An arginine projects from a helix of the target, an RNA-binding S4 domain-containing protein from Tissierellales, offering a binder both a positive charge and a long stem to lie against. The binder here is a nanobody, numbered sequentially along its chain. All structures and effects on binding come from computer prediction, and none is measured.

Target sequence: MMKNKEKYLEHIKDKGQYDTMRRLLDKIEIVERNYEAEWTDFLDPYQIRLSESILNRFDVNYYAEGGTEEAERKSIVIYPEYLSRDDVENPVAAIEIVGSFKFNEVSHRDYLGSILGTGVKREKIGDIYIGEGHAQAVLHRDILDYVKANLERIGKERVQVKEIPLSEVENQEVEYEDKVVVVSSERLDVMISEVYSVSRAKSKSIVSSDRVKVNWAPTSEPSLKLSSGDLVSVRKLGRFIVGESRGTTRKDNERLEVRLYK

Starting nanobody: QVQLQESGGGLVQPGGSLRLSCAASGSTIANGDVGWYRQAPGKQREPVAISIFMVGASYAEPVKGRFTISRDNAQNKVYLQMNSLKPEDTAVYYCWLFRYALPILSWGQGTQVTVSS

Backbone model:
């Protein structure tokens, strides 16, 4: 019943996650009732951790599948505790999209936008890995045939689409730019200001405008203290990883390594 | 390289208490996700407690109300306070750390907890 489900959400302060977690609870209920495997839409790493905090309270097995171990977006497969992983079907499939265009003519946004343009939901699409003249996309099997039939172009370029085994998905190495910033503190607003060369006022505006995630969690507190290993995402600007301190300046500012996603 | 070292296990009578400690090196636990799993002889590893960045703690039903996860970011340690211990709590207890920029879980070596009269 709905009120029983709400007790499993009480530890989650981010109300924006409640609809996704209620759908998870619905899946768990189906597994317990029907003794059949169920799976979620693709979730980000934060949502996966939230899901585990709920799943761990039930007598079910689960694993997360994204095509590779390093995948960011994964679907959680939930199944009865008496079954093993080998007893359940994997609901995740992969496609290869091949064209006659050069590697850097087509971006991740172009691939994602064209797949969405077929009419499928974003939540059915996992990671997309871009290579020279092709890409590999991870998606739910239930949209596989539809995407194969309807995805004819990426942007204006014609493509061929085929299913590939998950074992053939090759995780693409991410390119980074490393640099050192000098900060008066490890506050979120200060770090964004220094990393992207925007004013402190602009940075605070960005943080309060629902544009920032820290460790995939939506974050609107400019004074949040960042630590080495934190991932910061800023819509329209980019992502960076907070690195190690390289010491202090004479003015007691801190030299921090940061790693920007290209 | 991340290393986790558990301590505080031992032999205790039913109804007793233990406090497990997990010292982390090679990574800060600040802003990370941390938790505890346990494995009893002949059984699969099972979750015990989880503490998620910007979220509260969650507990497996067999331990809820008896166990408490906590952390000390300044000392880079994770704790598990275990009260009202039962023979069924007998297991090796493992702590873990997850950092989103390094999206692979790091595990400790485990500490034995034995609850018997």
């Amino acid at each position: 019943m709905m009120k029983n489900k709400e007790k499993y959400l009480e530890h989650i302060k981010d109300k924006g996650q409640y609809d996704t977690m209620r759908r998870l609870l619905d899946k768990i209920e189906i597994v317990e009732r029907n003794y059949e495997a169920e799976w979620t839409d693709f979730l980000d790493p934060y949502q996966i951790r939230l899901s585990e905090s709920i799943l761990n309270r039930f007598d079910v097995n689960y694993y997360a599948e994204g095509g590779t171990e390093e995948a960011e977006r994964k679907s959680i497969v939930i199944y009865p505790e008496y079954l093993s992983r080998d007893d359940v079907e994997n609901p995740v499939a992969a496609i290869e999209i091949v064209g006659s265009f050069k590697f850097n003519e087509v971006s991740h946004r172009d691939y994602l936008g064209s797949i969405l343009g077929t009419g499928v939901k974003r939540e059915k699409i996992g990671d997309i890995y871009i290579g020279e003249g092709h890409a590999q996309a991870v998606l739910h099997r239930d949209i596989l045939d539809y995407v194969k039939a309807n995805l004819e172009r990426i942007g204006k370029e014609r493509v061929q689409v085929k299913e590939i085994p998950l074992s053939e998905v090759e995780n693409q190495e991410v390119e980074y730019e490393d640099k050192v910033v000098v900060v008066s503190s490890e506050r979120l607003d200060v770090m964004i200001s220094e990393v992207y060369s925007v004013s402190r006022a602009k940075s605070k505006s960005i943080v309060s405008s629902d544009r920032v995630k820290v460790n995939w969690a939506p974050t609107s507190e400019p004074s949040l203290k960042l630590s080495s290993g934190d991932l910061v995402s800023v819509r329209k600007l980019g992502r960076f990883i907070v690195g190690e301190s390289r010491g202090t300046t004479r003015k007691d500012n801190e030299r921090l390594e940061v790693r920007l996603y290209k | 390289q991340v290393q986790l070292q558990e301590s505080g296990g031992g032999l205790v009578q039913p109804g007793g208490s233990l406090r497990l400690s997990c010292a982390a090196s090679g990574s800060t636990i600040a802003n990370g996700d941390v938790g505890w799993y346990r494995q009893a002889p002949g059984k699969q590893r099972e979750p015990v407690a989880i503490s998620i960045f910007m979220v509260g703690a969650s507990y497996a039903e067999p331990v809820k109300g008896r166990f408490t996860i906590s952390r000390d970011n300044a000392q880079n340690k994770v704790y598990l306070q275990m009260n009202s211990l039962k023979p069924e709590d007998t297991a090796v207890y493992y702590c873990w750390l997850f950092r989103y920029a390094l999206p692979i879980l790091s595990w400790g070596q485990g500490t034995q907890v034995t609850v018997s009269s």

That arginine is the target's Arg49, initially flanked by the binder's Asp33, Ile52, Phe98 and Tyr100. To one side, CDR2 reaches the target's His11; to the other, CDR1 and CDR3 meet its Asp230. Every replacement is made in the binder and compared with the reference, the best design up to that point.

Ser58Asp, in CDR2, is predicted to disfavor binding. Serine rests against the target's His11 and Ser53 and hydrogen bonds to the Ser53 backbone. Aspartate gives up Ser53 for a salt bridge to the target's Arg57, and the backbone hydrogen bond from binder Gly56 to His11 disappears. The new charge pair apparently cannot repay those losses.

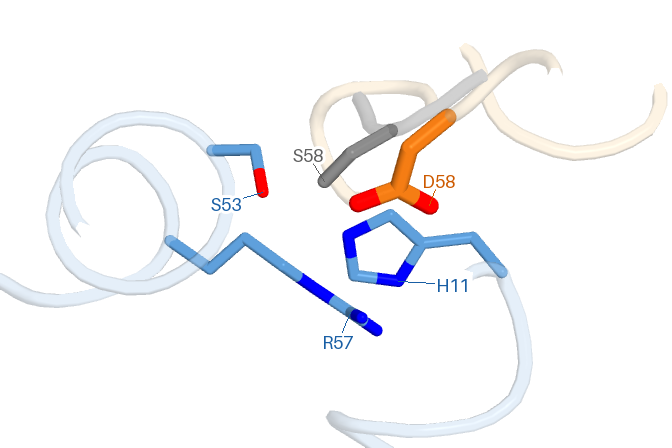
Ser58Asp beside target His11, Ser53 and Arg57, with the old side chain gray, the new one orange and target residues blue. Throughout, dashed lines are the polar contacts of just the one model drawn; the discussion ignores those that don't recur across predictions.

The Phe98Trp variant, altered in CDR3, loses much of its predicted affinity. Both rings lie against the target's Arg49, but binder Tyr100 trades target Pro45 for Leu231, and Gly56 loses its bond to target His11. The larger ring probably displaces its neighbors.

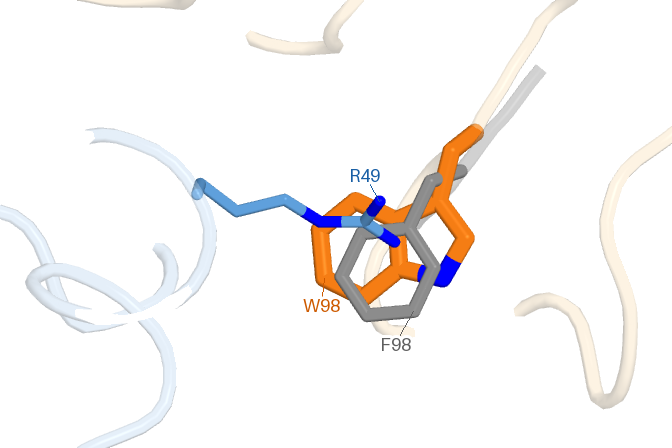
Phe98Trp with the target's Arg49.

Introduced into CDR1, Ala30Arg produces a predicted gain in binding. Alanine only grazes the target's Ser227 and Asp230, whereas arginine settles against Ser227. No salt bridge appears, so the benefit may come from reach. This variant becomes the reference.

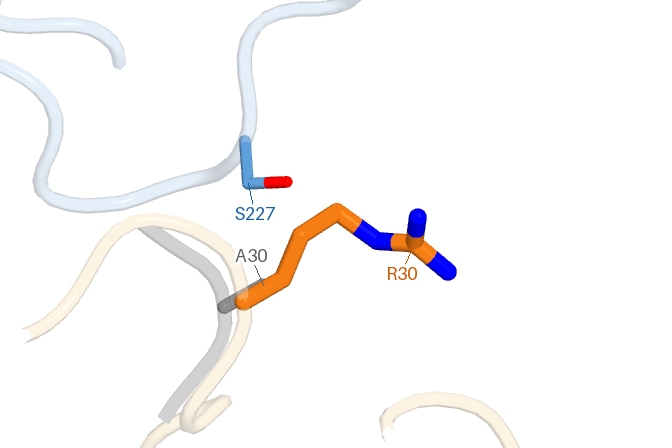
Ala30Arg with the target's Ser227.

Under Arg99Thr+Ala101Gln, both in CDR3, modelled binding is severely impaired. In the reference, Arg99 forms a salt bridge with target Asp230 and a hydrogen bond to the Ser228 backbone, while Ala101 touches target Gly229 and Ile241. The variant cannot be placed reliably on the target, and neither replacement can be blamed individually.

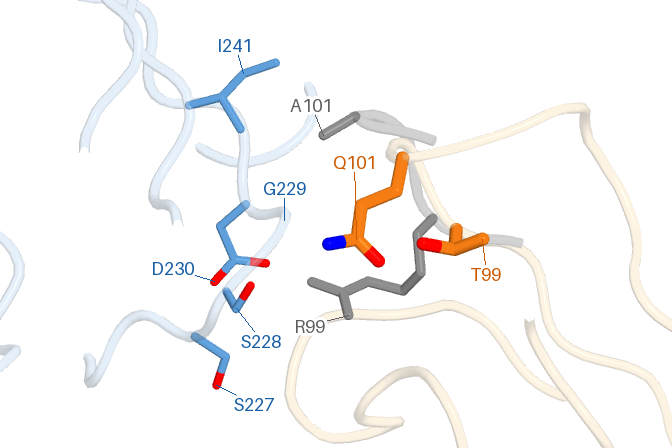
Arg99Thr+Ala101Gln with target Ser228, Gly229, Asp230 and Ile241.

For Met54Lys, in CDR2, the computed effect is essentially null. Either side chain merely skims the target's Ala217, Pro218 and Thr219, and lysine also brushes its Lys13. Such a peripheral position seems able to accept a charge. The reference keeps methionine.

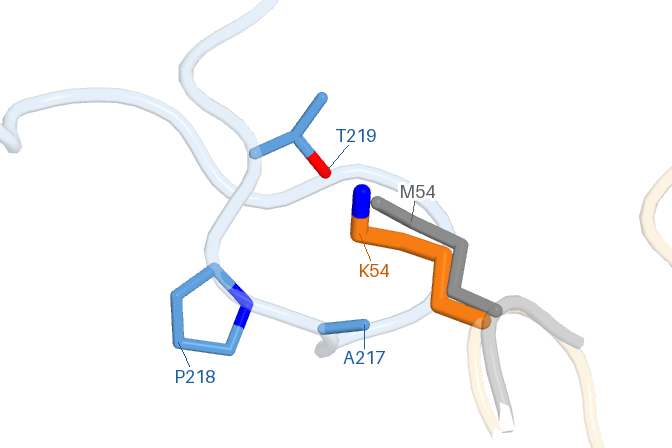
Met54Lys near target Ala217, Pro218 and Thr219.

Grafting Ser58Asp+Arg99Lys onto the reference greatly loosens its predicted grip. Lysine preserves the salt bridge to target Asp230 but hydrogen bonds to Ser227 instead of Ser228. Asp58 leaves the target's His11 and Ser53 for a hydrogen bond to Asn56, and binder Gly56 loses its bond to His11. Since Ser58Asp was already unfavorable alone, the share due to lysine is uncertain.

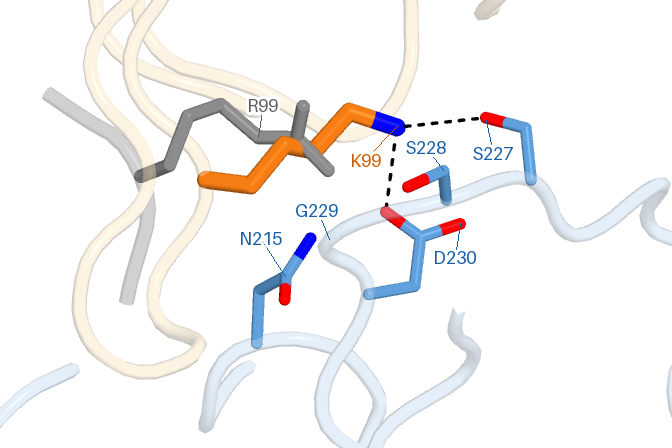
The Arg99Lys replacement with target Ser227, Ser228, Gly229 and Asp230.

Ile50Val, in CDR2, strongly disfavors binding in the prediction. Isoleucine reaches the target's Ser53, while valine, one carbon smaller, makes no lasting contact. Binder Ile52 also loses target Leu50, and Gly56 its bond to His11, suggesting that a close fit here helps seat the whole loop.

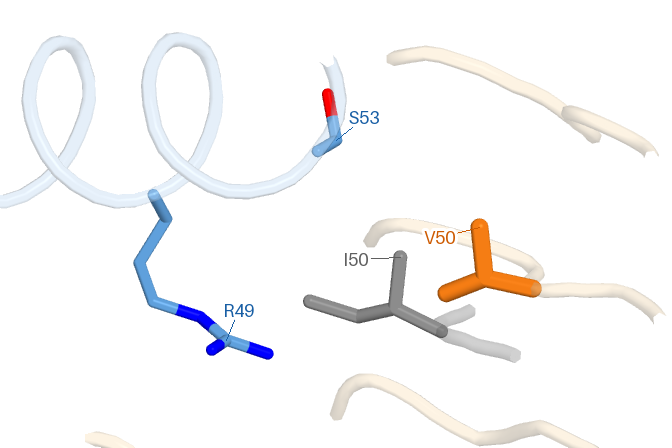
Ile50Val with target Arg49 and Ser53.

The Arg99His variant loses predicted affinity. Histidine, shorter and mostly uncharged, keeps none of arginine's contacts with target Ser228, Gly229 and Asp230. Binder Tyr100 gains contact with target Arg49, but Ala101 leaves Gly229 and Gly56 loses its bond to His11. The cost could lie in these wider changes as much as in the missing salt bridge.

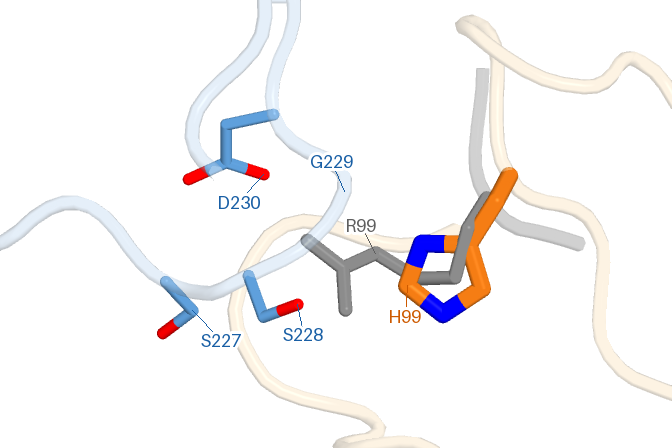
Arg99His with target Ser228, Gly229 and Asp230.

Placed in CDR3, Tyr100Ala produces a large predicted loss in binding. Tyrosine spans the target's Pro45, Asn215 and Trp216, while alanine reaches only Asn215, and the bond from binder Gly56 to target His11 goes again. A broad ring appears necessary to bridge the helix and the neighboring loop.

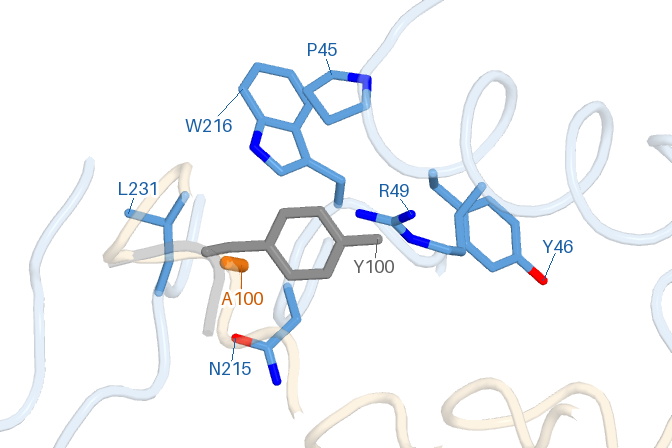
Tyr100Ala with target Pro45, Asn215 and Trp216.

Predicted binding under Gly56Asp+Leu105Tyr is improved. In CDR2, Asp56 retains glycine's backbone bond to target His11, leans on that residue and adds a salt bridge to target Lys13. In CDR3, where leucine had no stable contact, Tyr105 lies along target Arg49 and hydrogen bonds to it and to Glu52. Binder Ile52, Phe53 and Tyr100 now engage target Tyr46, although Val55 leaves it and Asp33 loses its salt bridge to Arg49. Both replacements complement the nearby chemistry, but their contributions cannot be separated. The pair joins Arg30 in the new reference.

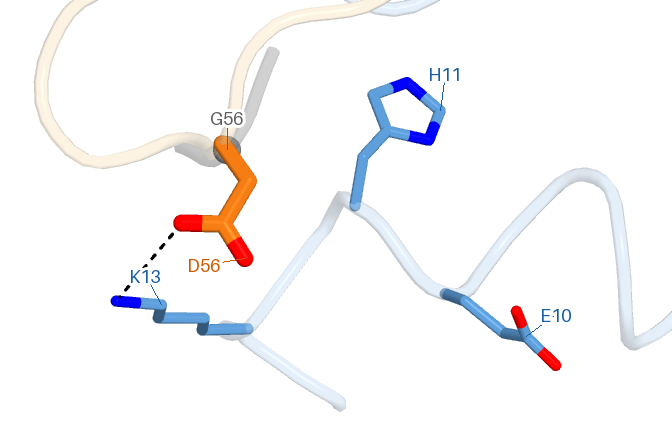
The Gly56Asp replacement with target Glu10, His11 and Lys13.

The computed effect of Arg99Ser is about neutral. Serine abandons the salt bridge to target Asp230 and the bonds to the Ser228 and Gly229 backbone, while binder Arg30 gains a hydrogen bond to target Ser227. That bond may compensate, or the updated reference may depend less on position 99 than the one in which histidine was tried. Arg99 stays, though its charge is evidently dispensable here.

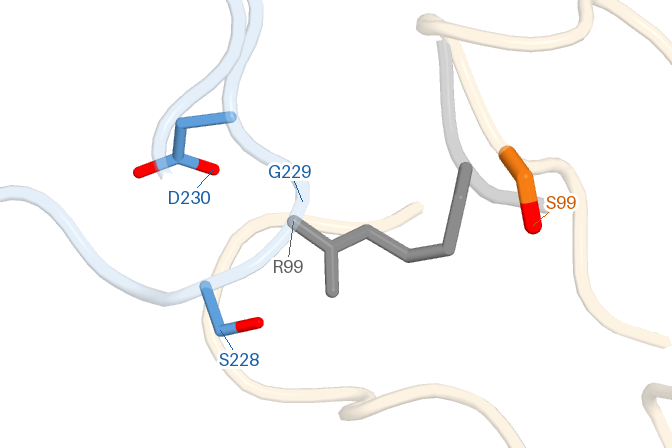
Arg99Ser with target Ser228, Gly229 and Asp230.

Grafting Arg30Tyr onto the reference leaves its predicted grip roughly unchanged. Tyrosine keeps contact with target Ser227, adds a backbone hydrogen bond to it and touches Lys225. This supports the idea that size matters more than charge at position 30. Arginine is retained.

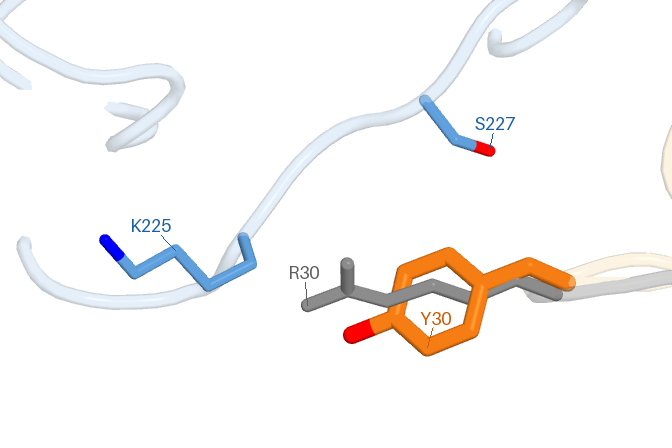
Arg30Tyr with target Lys225 and Ser227.

Phe98Thr is predicted to disfavor binding strongly. Threonine scarcely reaches target Arg49, which phenylalanine covered. Binder Trp96 and Asp33 pick up interactions with that arginine, but Phe53 loses its side-chain contact with target Asn215 and Tyr100 loses Tyr46. With tryptophan also faring badly, the position seems to need a ring of phenylalanine's size.

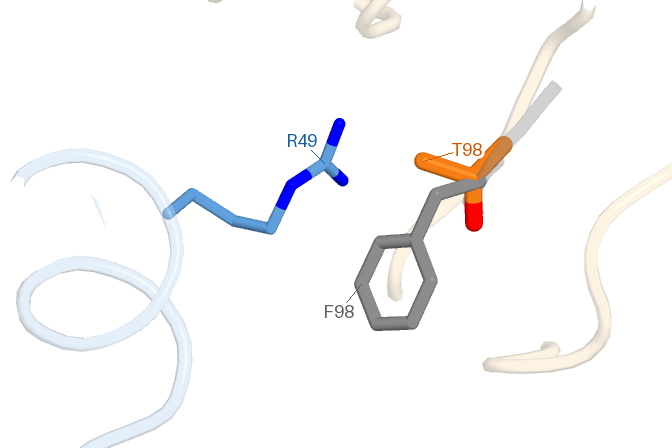
Phe98Thr with the target's Arg49.

The Val55Leu+Ser58Gln variant, altered in CDR2, loses a great deal of predicted affinity. Leucine keeps target Leu50 but drops valine's contacts with His11 and Ile12. Glutamine exchanges serine's bond to the target Ser53 backbone for one to Arg57, and binder Asp56 loses its backbone bond to His11. Either longer side chain might push the loop out of place.

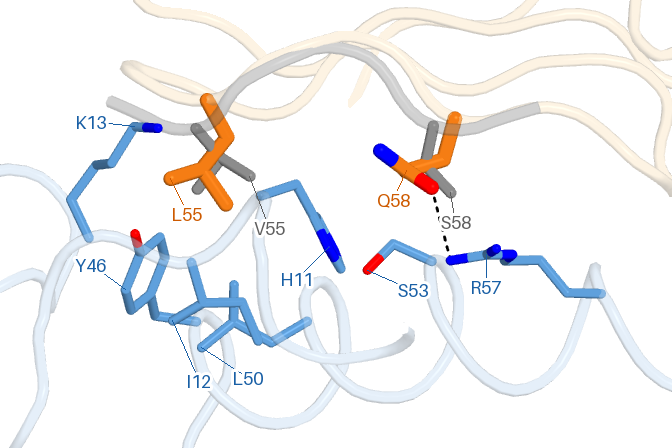
Val55Leu+Ser58Gln with target His11, Ile12, Leu50, Ser53 and Arg57.

Introduced into the reference, Phe53Gly+Arg99Ser produces a steep predicted loss, with no dependable binding arrangement. Phe53, in CDR2, had covered target Val214, Asn215 and Ala217 and bonded through its backbone to Tyr46. Because Arg99Ser alone is tolerated, the likely cause is glycine, which removes the ring and makes the loop more flexible.

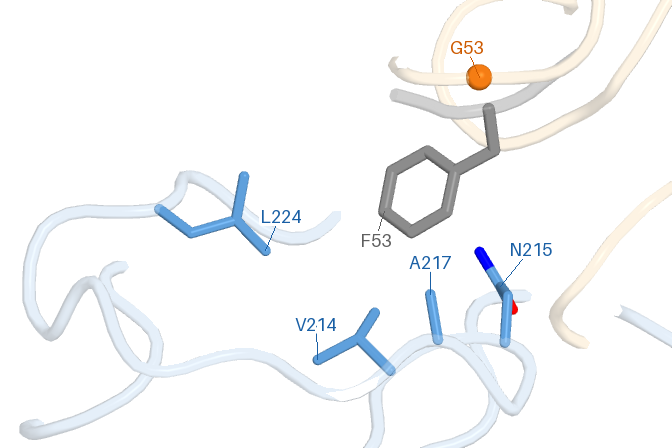
Phe53Gly, laid onto the earlier design's pose, with target Val214, Asn215 and Ala217.

Modelled binding under Phe53Met+Asp56Ser is heavily impaired. Methionine leaves the surface the ring covered, only brushing target Asn215. Serine holds on to target His11 but cannot form the salt bridge to Lys13. Binder Asn31 and Arg99 also lose bonds to the target backbone. The outcome fits a need for a ring at position 53, though the lost charge may contribute.

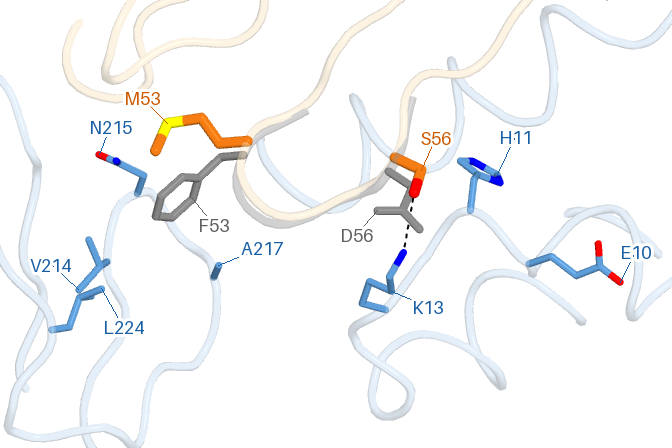
Phe53Met+Asp56Ser with target His11, Lys13, Val214, Asn215 and Ala217.

For Asn31Pro+Tyr59Arg, in CDR1 and CDR2, the computed effect is very unfavorable. Proline keeps the backbone bond to target Asn215 but lacks the amide with which asparagine bonds to Asp230 and the Lys225 backbone. Position 59 stays marginal, moving from near target Arg57 toward Glu10 and His11. The binder shifts, and its Ile52 and Phe53 lose target Tyr46. The missing amide is a plausible cause, but neither replacement is tested alone.

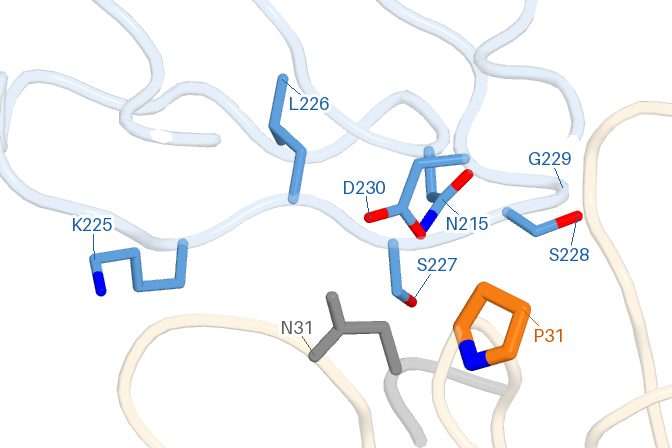
The Asn31Pro replacement with target Asn215, Lys225, Gly229 and Asp230.

The best design overall carries Ala30Arg+Gly56Asp+Leu105Tyr. It is predicted to bind far better than the starting nanobody, and its interface is modelled with confidence.

Final nanobody: QVQLQESGGGLVQPGGSLRLSCAASGSTIRNGDVGWYRQAPGKQREPVAISIFMVDASYAEPVKGRFTISRDNAQNKVYLQMNSLKPEDTAVYYCWLFRYALPIYSWGQGTQVTVSS

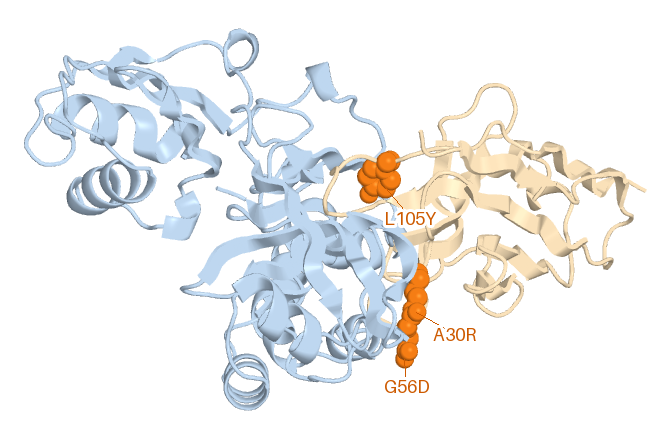
The final complex, with the target pale blue, the binder pale orange and side chains that differ from the start as orange spheres.

For this target, the predictions favor an aromatic core: binder Phe98 against target Arg49, Tyr100 between Pro45 and Trp216, and Phe53 over Val214, Asn215 and Ala217. They favor a closely fitted CDR2, with Ile50 and a small hydrogen-bonding Ser58 at target Ser53, and probably a compact Val55. An acidic residue at 56 facing target Lys13 and a tyrosine at 105 facing Arg49 and Glu52 are favored as a pair. Near the target's Ser227 and Asp230, a large side chain suits position 30, and Asn31 appears worth keeping. Position 54 tolerates lysine, and position 99 can tolerate serine, although histidine fares worse in an earlier background.

The predictions argue against removing the core rings, enlarging Phe98, shortening Ile50 or putting aspartate at 58. They also caution against disturbing the backbone bond between binder position 56 and target His11, whose loss accompanies many of the weaker variants.